Student: Which surface of the target, a putative decarboxylase from Pseudomonadota, does this 63-residue minibinder cover?

The target sequence is: MTASPSAEPLSLPNGENIIAQLKKAGIGIIVSVPDIVTSDGLLWPISKDPDFQLIRVCKEDEGVSICAALSYSNTRALLLMQQTGLMDSLNAIRAIAMDYHQPVCMMVGLQGKATNESVRESASYGVRIIPPILDVMALNYIDIDSNADTNNIAPAIDNAYATGDALCFLVGQSPVIAGGQQ

The starting binder is: MSDEYYHEKFMAFIRGFKEGFGIKNFDVEKARKLPPEQKRQFVEVLADNDMLDSDEFFKFLKQ

This is the structural model for those sequences.
Amino acid sequence: MTASPSAEPLSLPNGENIIAQLKKAGIGIIVSVPDIVTSDGLLWPISKDPDFQLIRVCKEDEGVSICAALSYSNTRALLLMQQTGLMDSLNAIRAIAMDYHQPVCMMVGLQGKATNESVRESASYGVRIIPPILDVMALNYIDIDSNADTNNIAPAIDNAYATGDALCFLVGQSPVIAGGQQ
Amino acid sequence: MSDEYYHEKFMAFIRGFKEGFGIKNFDVEKARKLPPEQKRQFVEVLADNDMLDSDEFFKFLKQ
Repeated sequence: MTASPSAEPLSLPNGENIIAQLKKAGIGIIVSVPDIVTSDGLLWPISKDPDFQLIRVCKEDEGVSICAALSYSNTRALLLMQQTGLMDSLNAIRAIAMDYHQPVCMMVGLQGKATNESVRESASYGVRIIPPILDVMALNYIDIDSNADTNNIAPAIDNAYATGDALCFLVGQSPVIAGGQQ
Repeated sequence: MSDEYYHEKFMAFIRGFKEGFGIKNFDVEKARKLPPEQKRQFVEVLADNDMLDSDEFFKFLKQ
């Protein structure tokens, strides 16, 4: 028997931990398109969780408008997408969130990033350009690359709503599903 | 277009949102009081995304 054990010490983000953080931050509404890189670890469990209302959209920039509208009445929401949806949404983010200080919170899966590289050094052009673009926009972002990083999610969302700042979580590793039954 | 036009389109979206998804604690009064230019810019984004007919948009999403 020569099978190597899994490289579990990577401390990959745990989908249950991310979901627990979202609930701790009072997120009750998730906005997403149907297919994203984090579907197995996040979107699928969220779709089954009665504590969330899932709003499905055809295009991600529709989700920016929806999350902003919810913030007007202090209803907390998260837009869940991939980096391509972020790129398609930049003008809506500028016009609605940045210009008017609305706490649009986004969680962005980085499709195509290898596990052994940083975002800025990714072989994927569409991935490595994301941080410089966000820097130019002065849009706050936080890397979620390990399970320890997930502990930053709830405090950051609380801060976004307290300050009126838009916020991106850049999920560089696909979240694992705890308990993996079936 | 007038401030009243943009206000009406903006509020149609906000009300359709509350009613269409049953958001119980949604406070439409905070949205009603937003500055006119903010409402205008929001509505212009809705128009760019084909979301301007709010009743039709929310019925479509629920299908």

Tutor: Mainly the target helix carrying Glu62, Ser65, Ile66, Ala69, Leu70, Tyr72 and Ser73. The site extends to a strand with Gln53 and Ile55, and to a second helix around Ile96 and Tyr100. All the structures and binding outcomes here are computed predictions, not laboratory measurements. Each round mutates the binder and compares it with the working design, the best variant so far.

Student: Does Phe26Glu damage binding to the target?

Tutor: It does; predicted binding suffers badly. In a binder loop, Phe26 rests against the target's Leu70 and Ser73. With glutamate there, the binder cannot be placed reliably, so there are no new contacts to read. A charge beside a leucine probably loses its water and gets little in return. The starting binder remains the working design.

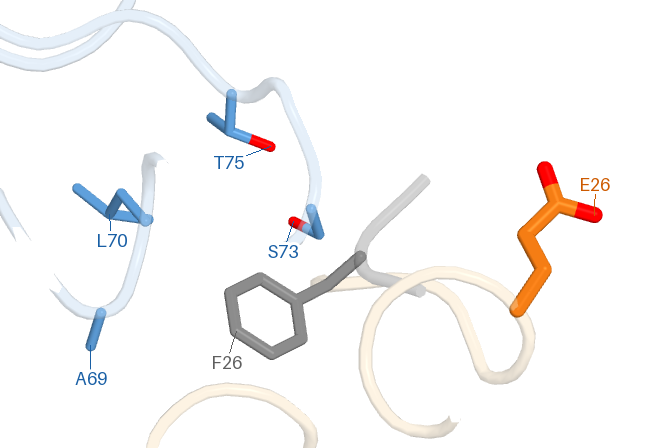
Phe26Glu, laid onto the earlier design's pose, with the old side chain gray, the new one orange, and target Ala69, Leu70, Ser73 and Thr75 blue. Each close-up shows one of several predicted models, with close polar atoms joined by dashes; the text follows the consensus of the predictions, so the two can differ.

Student: True or false: Phe10Val/Phe26Ala/Phe57Ala would boost affinity.

Tutor: False; predicted affinity falls sharply, and the set is dropped. The binder gives up rings that touch the target's Tyr72 (Phe10), Leu70 and Ser73 (Phe26), and, marginally, Glu62 (Phe57). Again no trustworthy bound arrangement emerges. Losing so much nonpolar surface is a plausible cause, but no single mutation can be blamed.

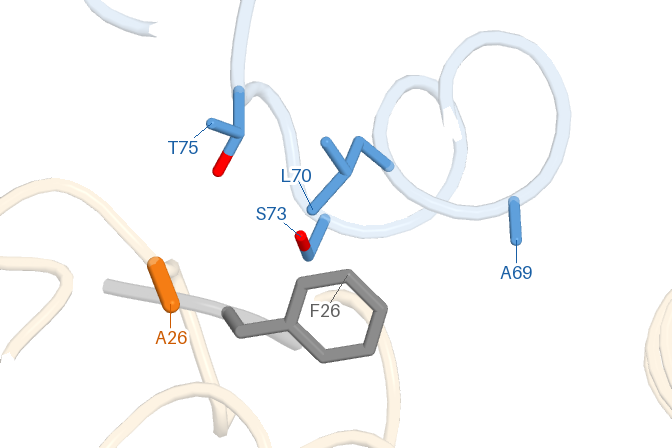
Phe26Ala with target Ala69, Leu70, Ser73 and Thr75.

Student: Would Leu34Val be a gain or a loss for binding?

Tutor: A predicted gain. This binder loop position leans on the target's Tyr72 with either side chain, and the binder's Phe26 now reaches that tyrosine too. The shorter valine may let its neighbors settle differently around the ring. Val34 enters the working design.

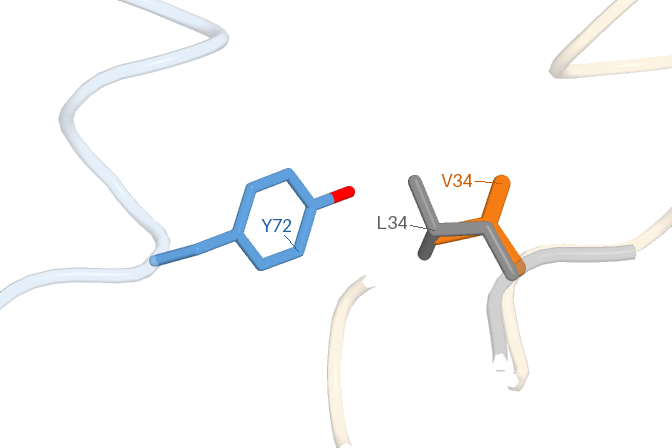
Leu34Val with target Tyr72.

Student: Can you tell me whether Met51Phe damages the interface?

Tutor: Yes, binding is expected to suffer greatly, so Met51 stays. From its binder loop, methionine touches the target's Glu62 and Ser65, whereas phenylalanine keeps only Glu62. Contacts around the target's Tyr72 also reshuffle. A rigid ring may fit this polar patch less well than a flexible chain.

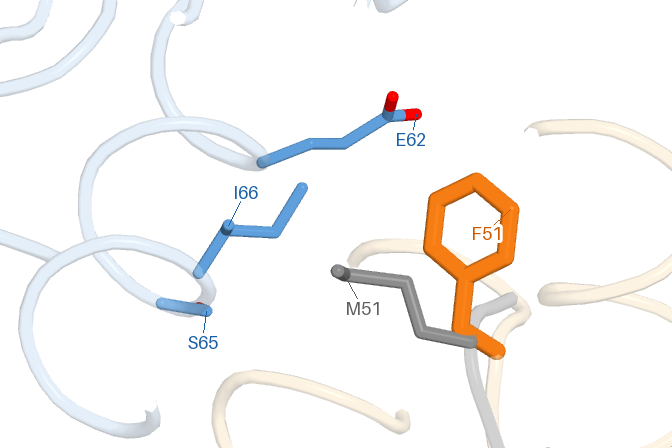
Met51Phe with target Glu62, Ser65 and Ile66.

Student: Assess whether Phe26Val harms binding.

Tutor: It doesn't; modelled binding improves, and Val26 is carried forward. The phenylalanine lies against the target's Tyr72 and Ser73, while valine only grazes Leu70, Ser73 and Thr75. However, the binder's Asn25 gains a backbone hydrogen bond to target Thr75, and its Asp27 switches backbone partner from target Tyr72 to Ser73. A small nonpolar side chain seems to let the loop's backbone fit better, without the charge that glutamate brings.

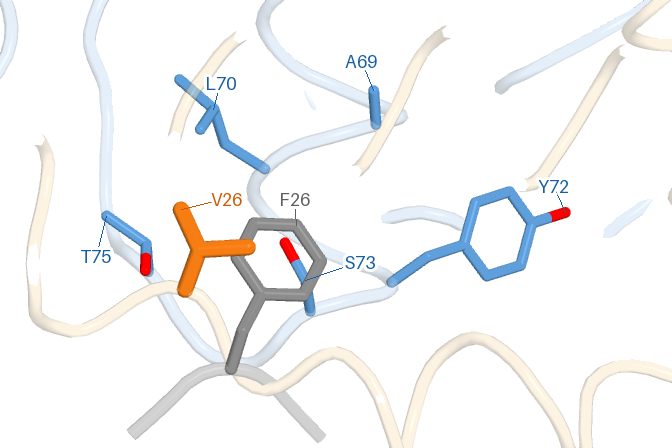
Phe26Val with target Leu70, Tyr72, Ser73 and Thr75.

Student: True or false: Phe10Val/Gln41Lys/Asn49Tyr would raise affinity.

Tutor: False; computed affinity drops steeply, and none is kept. In the binder's third helix, Gln41 hydrogen-bonds to the target's Asp99 and Ala95 backbone. Lysine loses those bonds and sits near the target's Arg94, which is also positive. Binder Val10 hardly reaches target Tyr72, although binder Tyr49 adds packing against target Asp61 and Ala92. Repulsion and lost contacts could both contribute.

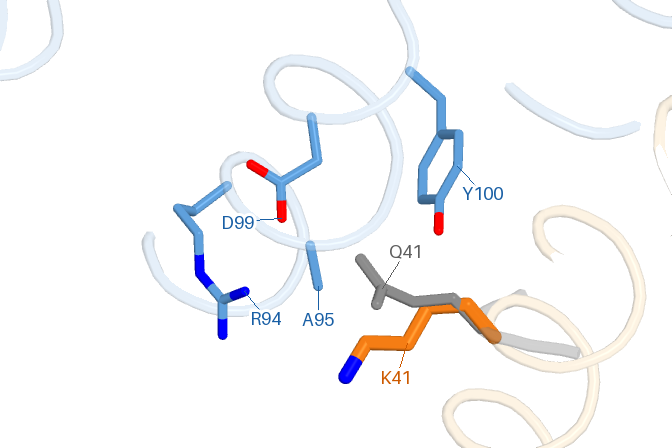
Gln41Lys with target Arg94, Ala95, Asp99 and Tyr100.

Student: Is Phe21Leu/Val45His a gain or a loss?

Tutor: A gain in predicted binding, and both join the working design. In the binder's third helix, Val45 touches the target's Ile96. Histidine keeps that contact, reaches Ala92 and hydrogen-bonds to Ser65, which suits a spot where a hydroxyl borders nonpolar side chains. In the first helix, Leu21 stops packing against target Gln53 but retains the backbone hydrogen bond to it and the contact with Ile55. This round cannot divide the credit.

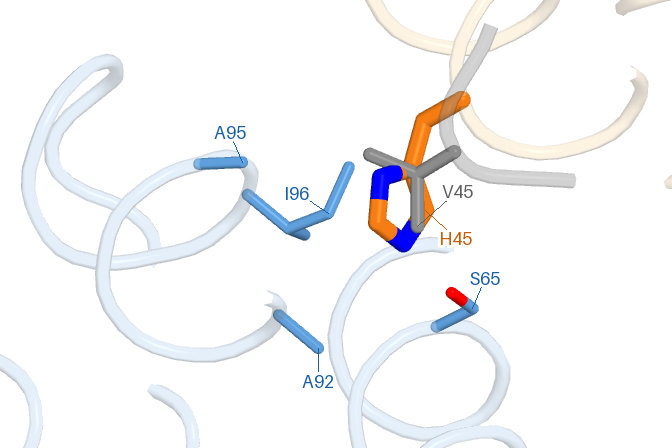
Val45His with target Ser65, Ala92, Ala95 and Ile96.

Student: Could you tell me whether Met51Lys hurts the interface?

Tutor: Yes, modelled binding is much weaker, so methionine remains. Lysine forms a salt bridge with the target's Glu62 but, like phenylalanine, loses methionine's contact with Ser65. The bridge perhaps fails to repay the cost of taking charged groups out of water.

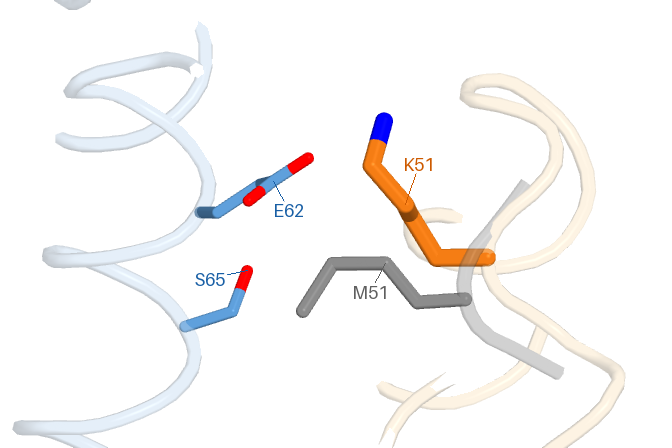
Met51Lys with target Glu62 and Ser65.

Student: Does Asn25Gln/Gln41Met damage binding?

Tutor: It doesn't; predicted binding is about stable. Binder Gln25 keeps the backbone hydrogen bond to target Thr75 and loses the side-chain one, while binder Val26 gains a backbone bond there. Met41 trades a hydrogen bond to the target's Ala95 for packing on its Ile96. These exchanges may cancel out, and the working design is unchanged.

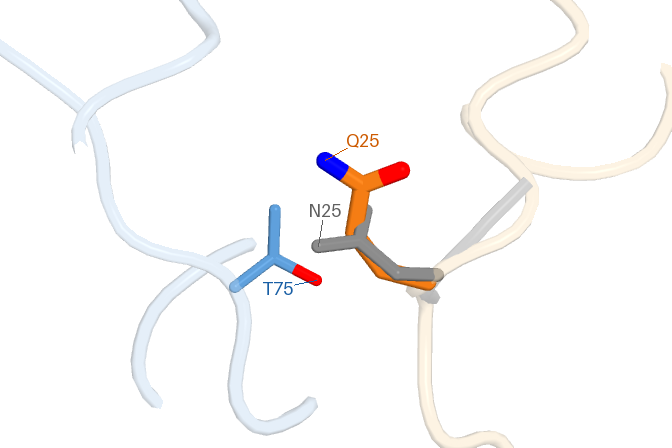
Asn25Gln with target Thr75.

Student: True or false: Phe13Trp would strengthen binding.

Tutor: False; expected affinity stays roughly level, and Phe13 is retained. From the binder's first helix, the larger ring extends beyond the target's Ala69 to Ser65 and Ile66. Other contacts disappear, including binder Phe42 against target Tyr72, which may offset the added coverage.

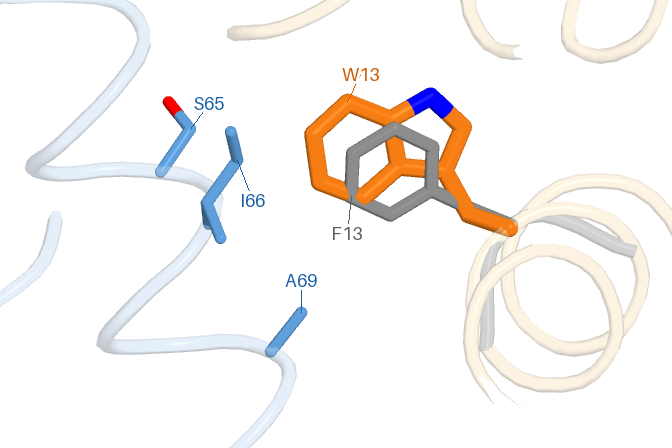
Phe13Trp with target Ser65, Ile66 and Ala69.

Student: Would Phe17Val be a gain or a loss?

Tutor: Neither one, by prediction, so it is not adopted. Phe17, also in the binder's first helix, spans the target's Ile55, Ile66, Ala69 and Leu70, while valine reaches only Leu70. The binder's Phe13 and Leu21 pick up target Ile66, so neighbors appear to cover for the missing ring.

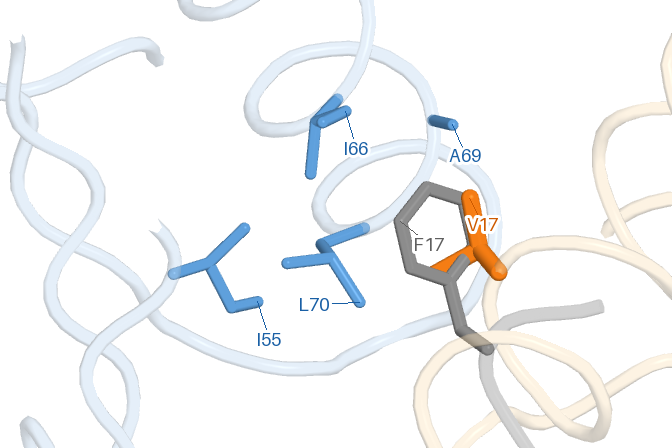
Phe17Val with target Ile55, Ile66, Ala69 and Leu70.

Student: Would you be able to tell me whether Phe17Leu/Asn25Gly/Val34Leu damages the interface?

Tutor: No, it is predicted to benefit binding, and this becomes the working design. Leu17 lets go of the target's Ile55 but still covers Ile66, Ala69 and Leu70. Gly25 keeps the backbone bond to target Thr75, binder Val26 adds another, and binder Ile23 reaches target Leu70. Glycine's flexibility may help the loop fit. Position 34 returns to leucine, still against target Tyr72. Since valine is favored there when changed alone, the reversal need not be what helps.

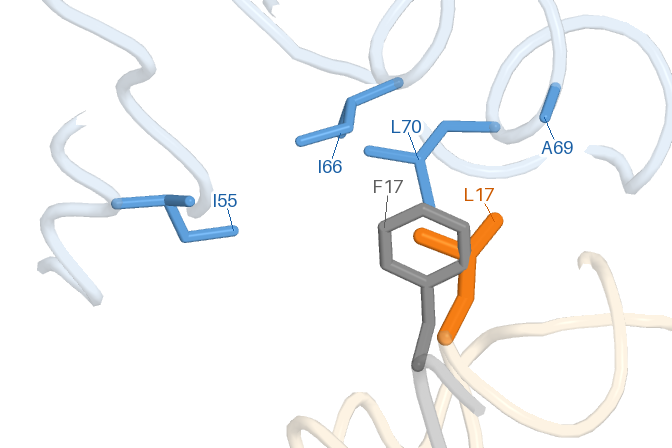
Phe17Leu with target Ile55, Ile66, Ala69 and Leu70.

Student: Assess whether Asp27Ser/Asn49Glu/Phe57Lys harms binding.

Tutor: It does; computed binding suffers severely, and the set is left behind. Ser27 preserves the binder loop's contacts with target Ser73. Glu49 hydrogen-bonds to target Ser65 but puts a negative charge beside target Asp61, which asparagine only brushes. In the binder's fourth helix, Lys57 replaces packing on target Glu62 and Ile66 with a salt bridge to Glu62. Repulsion and lost packing are both suspects.

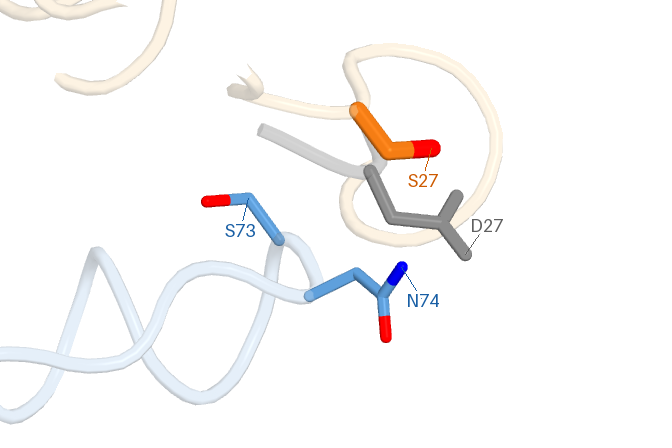
Asp27Ser with target Ser73 and Asn74.

Student: True or false: His45Leu would boost affinity.

Tutor: False; predicted affinity goes down, so His45 stays. Leucine still sits against the target's Ala92 and Ile96 but cannot hydrogen-bond to Ser65. That suggests histidine's polar contact matters, though binder Leu17 also loses target Ile66, and binder Gln41 its hydrogen bond to target Tyr100.

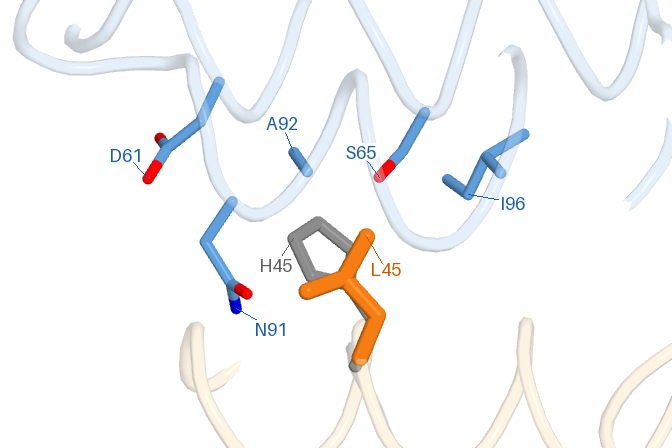
His45Leu with target Ser65, Ala92 and Ile96.

Student: Is Val26Leu/Leu34Phe/Phe42Leu a gain or a loss?

Tutor: A large predicted loss, and none is carried forward. Leu26 touches target Ser73 but loses the backbone bond to Thr75. Phe34 still meets target Tyr72, and Leu42, in the binder's third helix, keeps the same partners as phenylalanine. Elsewhere, the binder's Phe13, Leu17 and Ile23 lose contacts along the main target helix. The binder may sit less snugly, but the contacts don't single out a culprit.

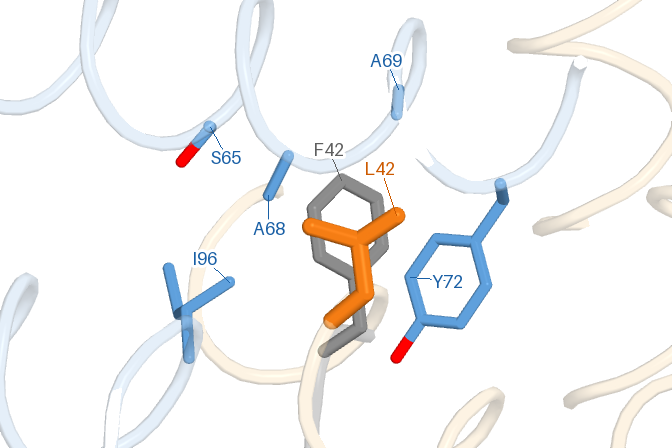
Phe42Leu with target Ser65, Ala69, Tyr72 and Ile96.

Student: Can you tell me whether Lys30Phe damages the interface?

Tutor: Yes, binding is expected to suffer heavily, so Lys30 remains. In the binder's second helix, lysine rests on target Asn74, while phenylalanine also covers Tyr72 and Ser73. Yet binder Val26 loses its backbone bond to target Thr75, and binder Asp27 its packing on target Ser73. The ring may displace the neighboring loop.

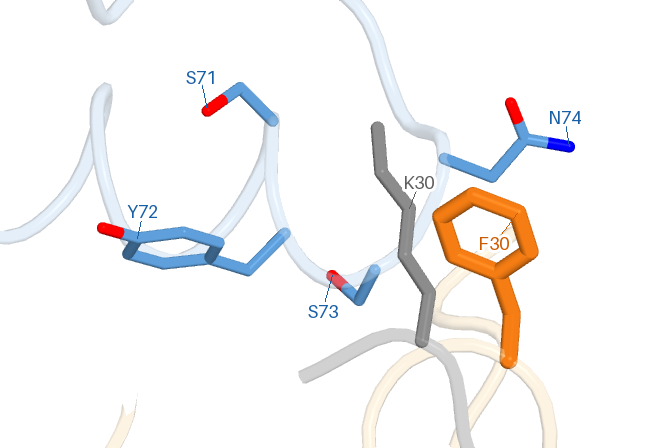
Lys30Phe with target Ser71, Tyr72, Ser73 and Asn74.

Student: Which design ranks highest overall?

Tutor: The one with Phe17Leu/Phe21Leu/Asn25Gly/Phe26Val/Val45His. Its predicted binding is far better than the starting binder's, and its interface is modelled with confidence.

Its sequence is: MSDEYYHEKFMAFIRGLKEGLGIKGVDVEKARKLPPEQKRQFVEHLADNDMLDSDEFFKFLKQ

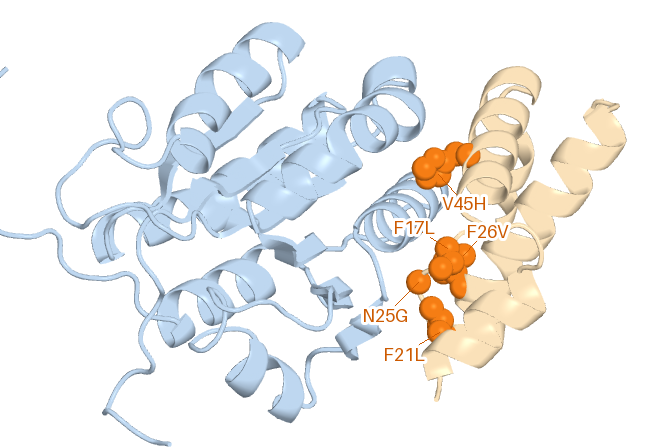
The whole final complex, with the target pale blue, the binder pale orange, and side chains that differ from the start as orange spheres.

Student: So what does this target want from a binder?

Tutor: The predictions favor nonpolar cover over the target's Ile66, Ala69, Leu70 and Tyr72, supplied by binder Phe10, Phe13, Ile14, Leu17, Ile23, Leu34, Phe42 and Phe57. More bulk is not always better: tryptophan at binder position 13 brings no clear gain, and leucine serves at 17 and 21.

They also favor a binder loop whose backbone hydrogen-bonds to the target's Ser73 and Thr75, with a compact nonpolar valine at 26 and no side chain needed at 25. At binder position 45, they prefer histidine, which both packs and bonds to target Ser65. At 51, they prefer flexible, neutral methionine.

They disfavor glutamate at binder position 26, phenylalanine at 30 or 51, and lysine at 51 despite its salt bridge. Like charges near the target's Arg94 or Asp61, and lysine replacing binder Phe57, also look best avoided, though that evidence comes only from combined mutations.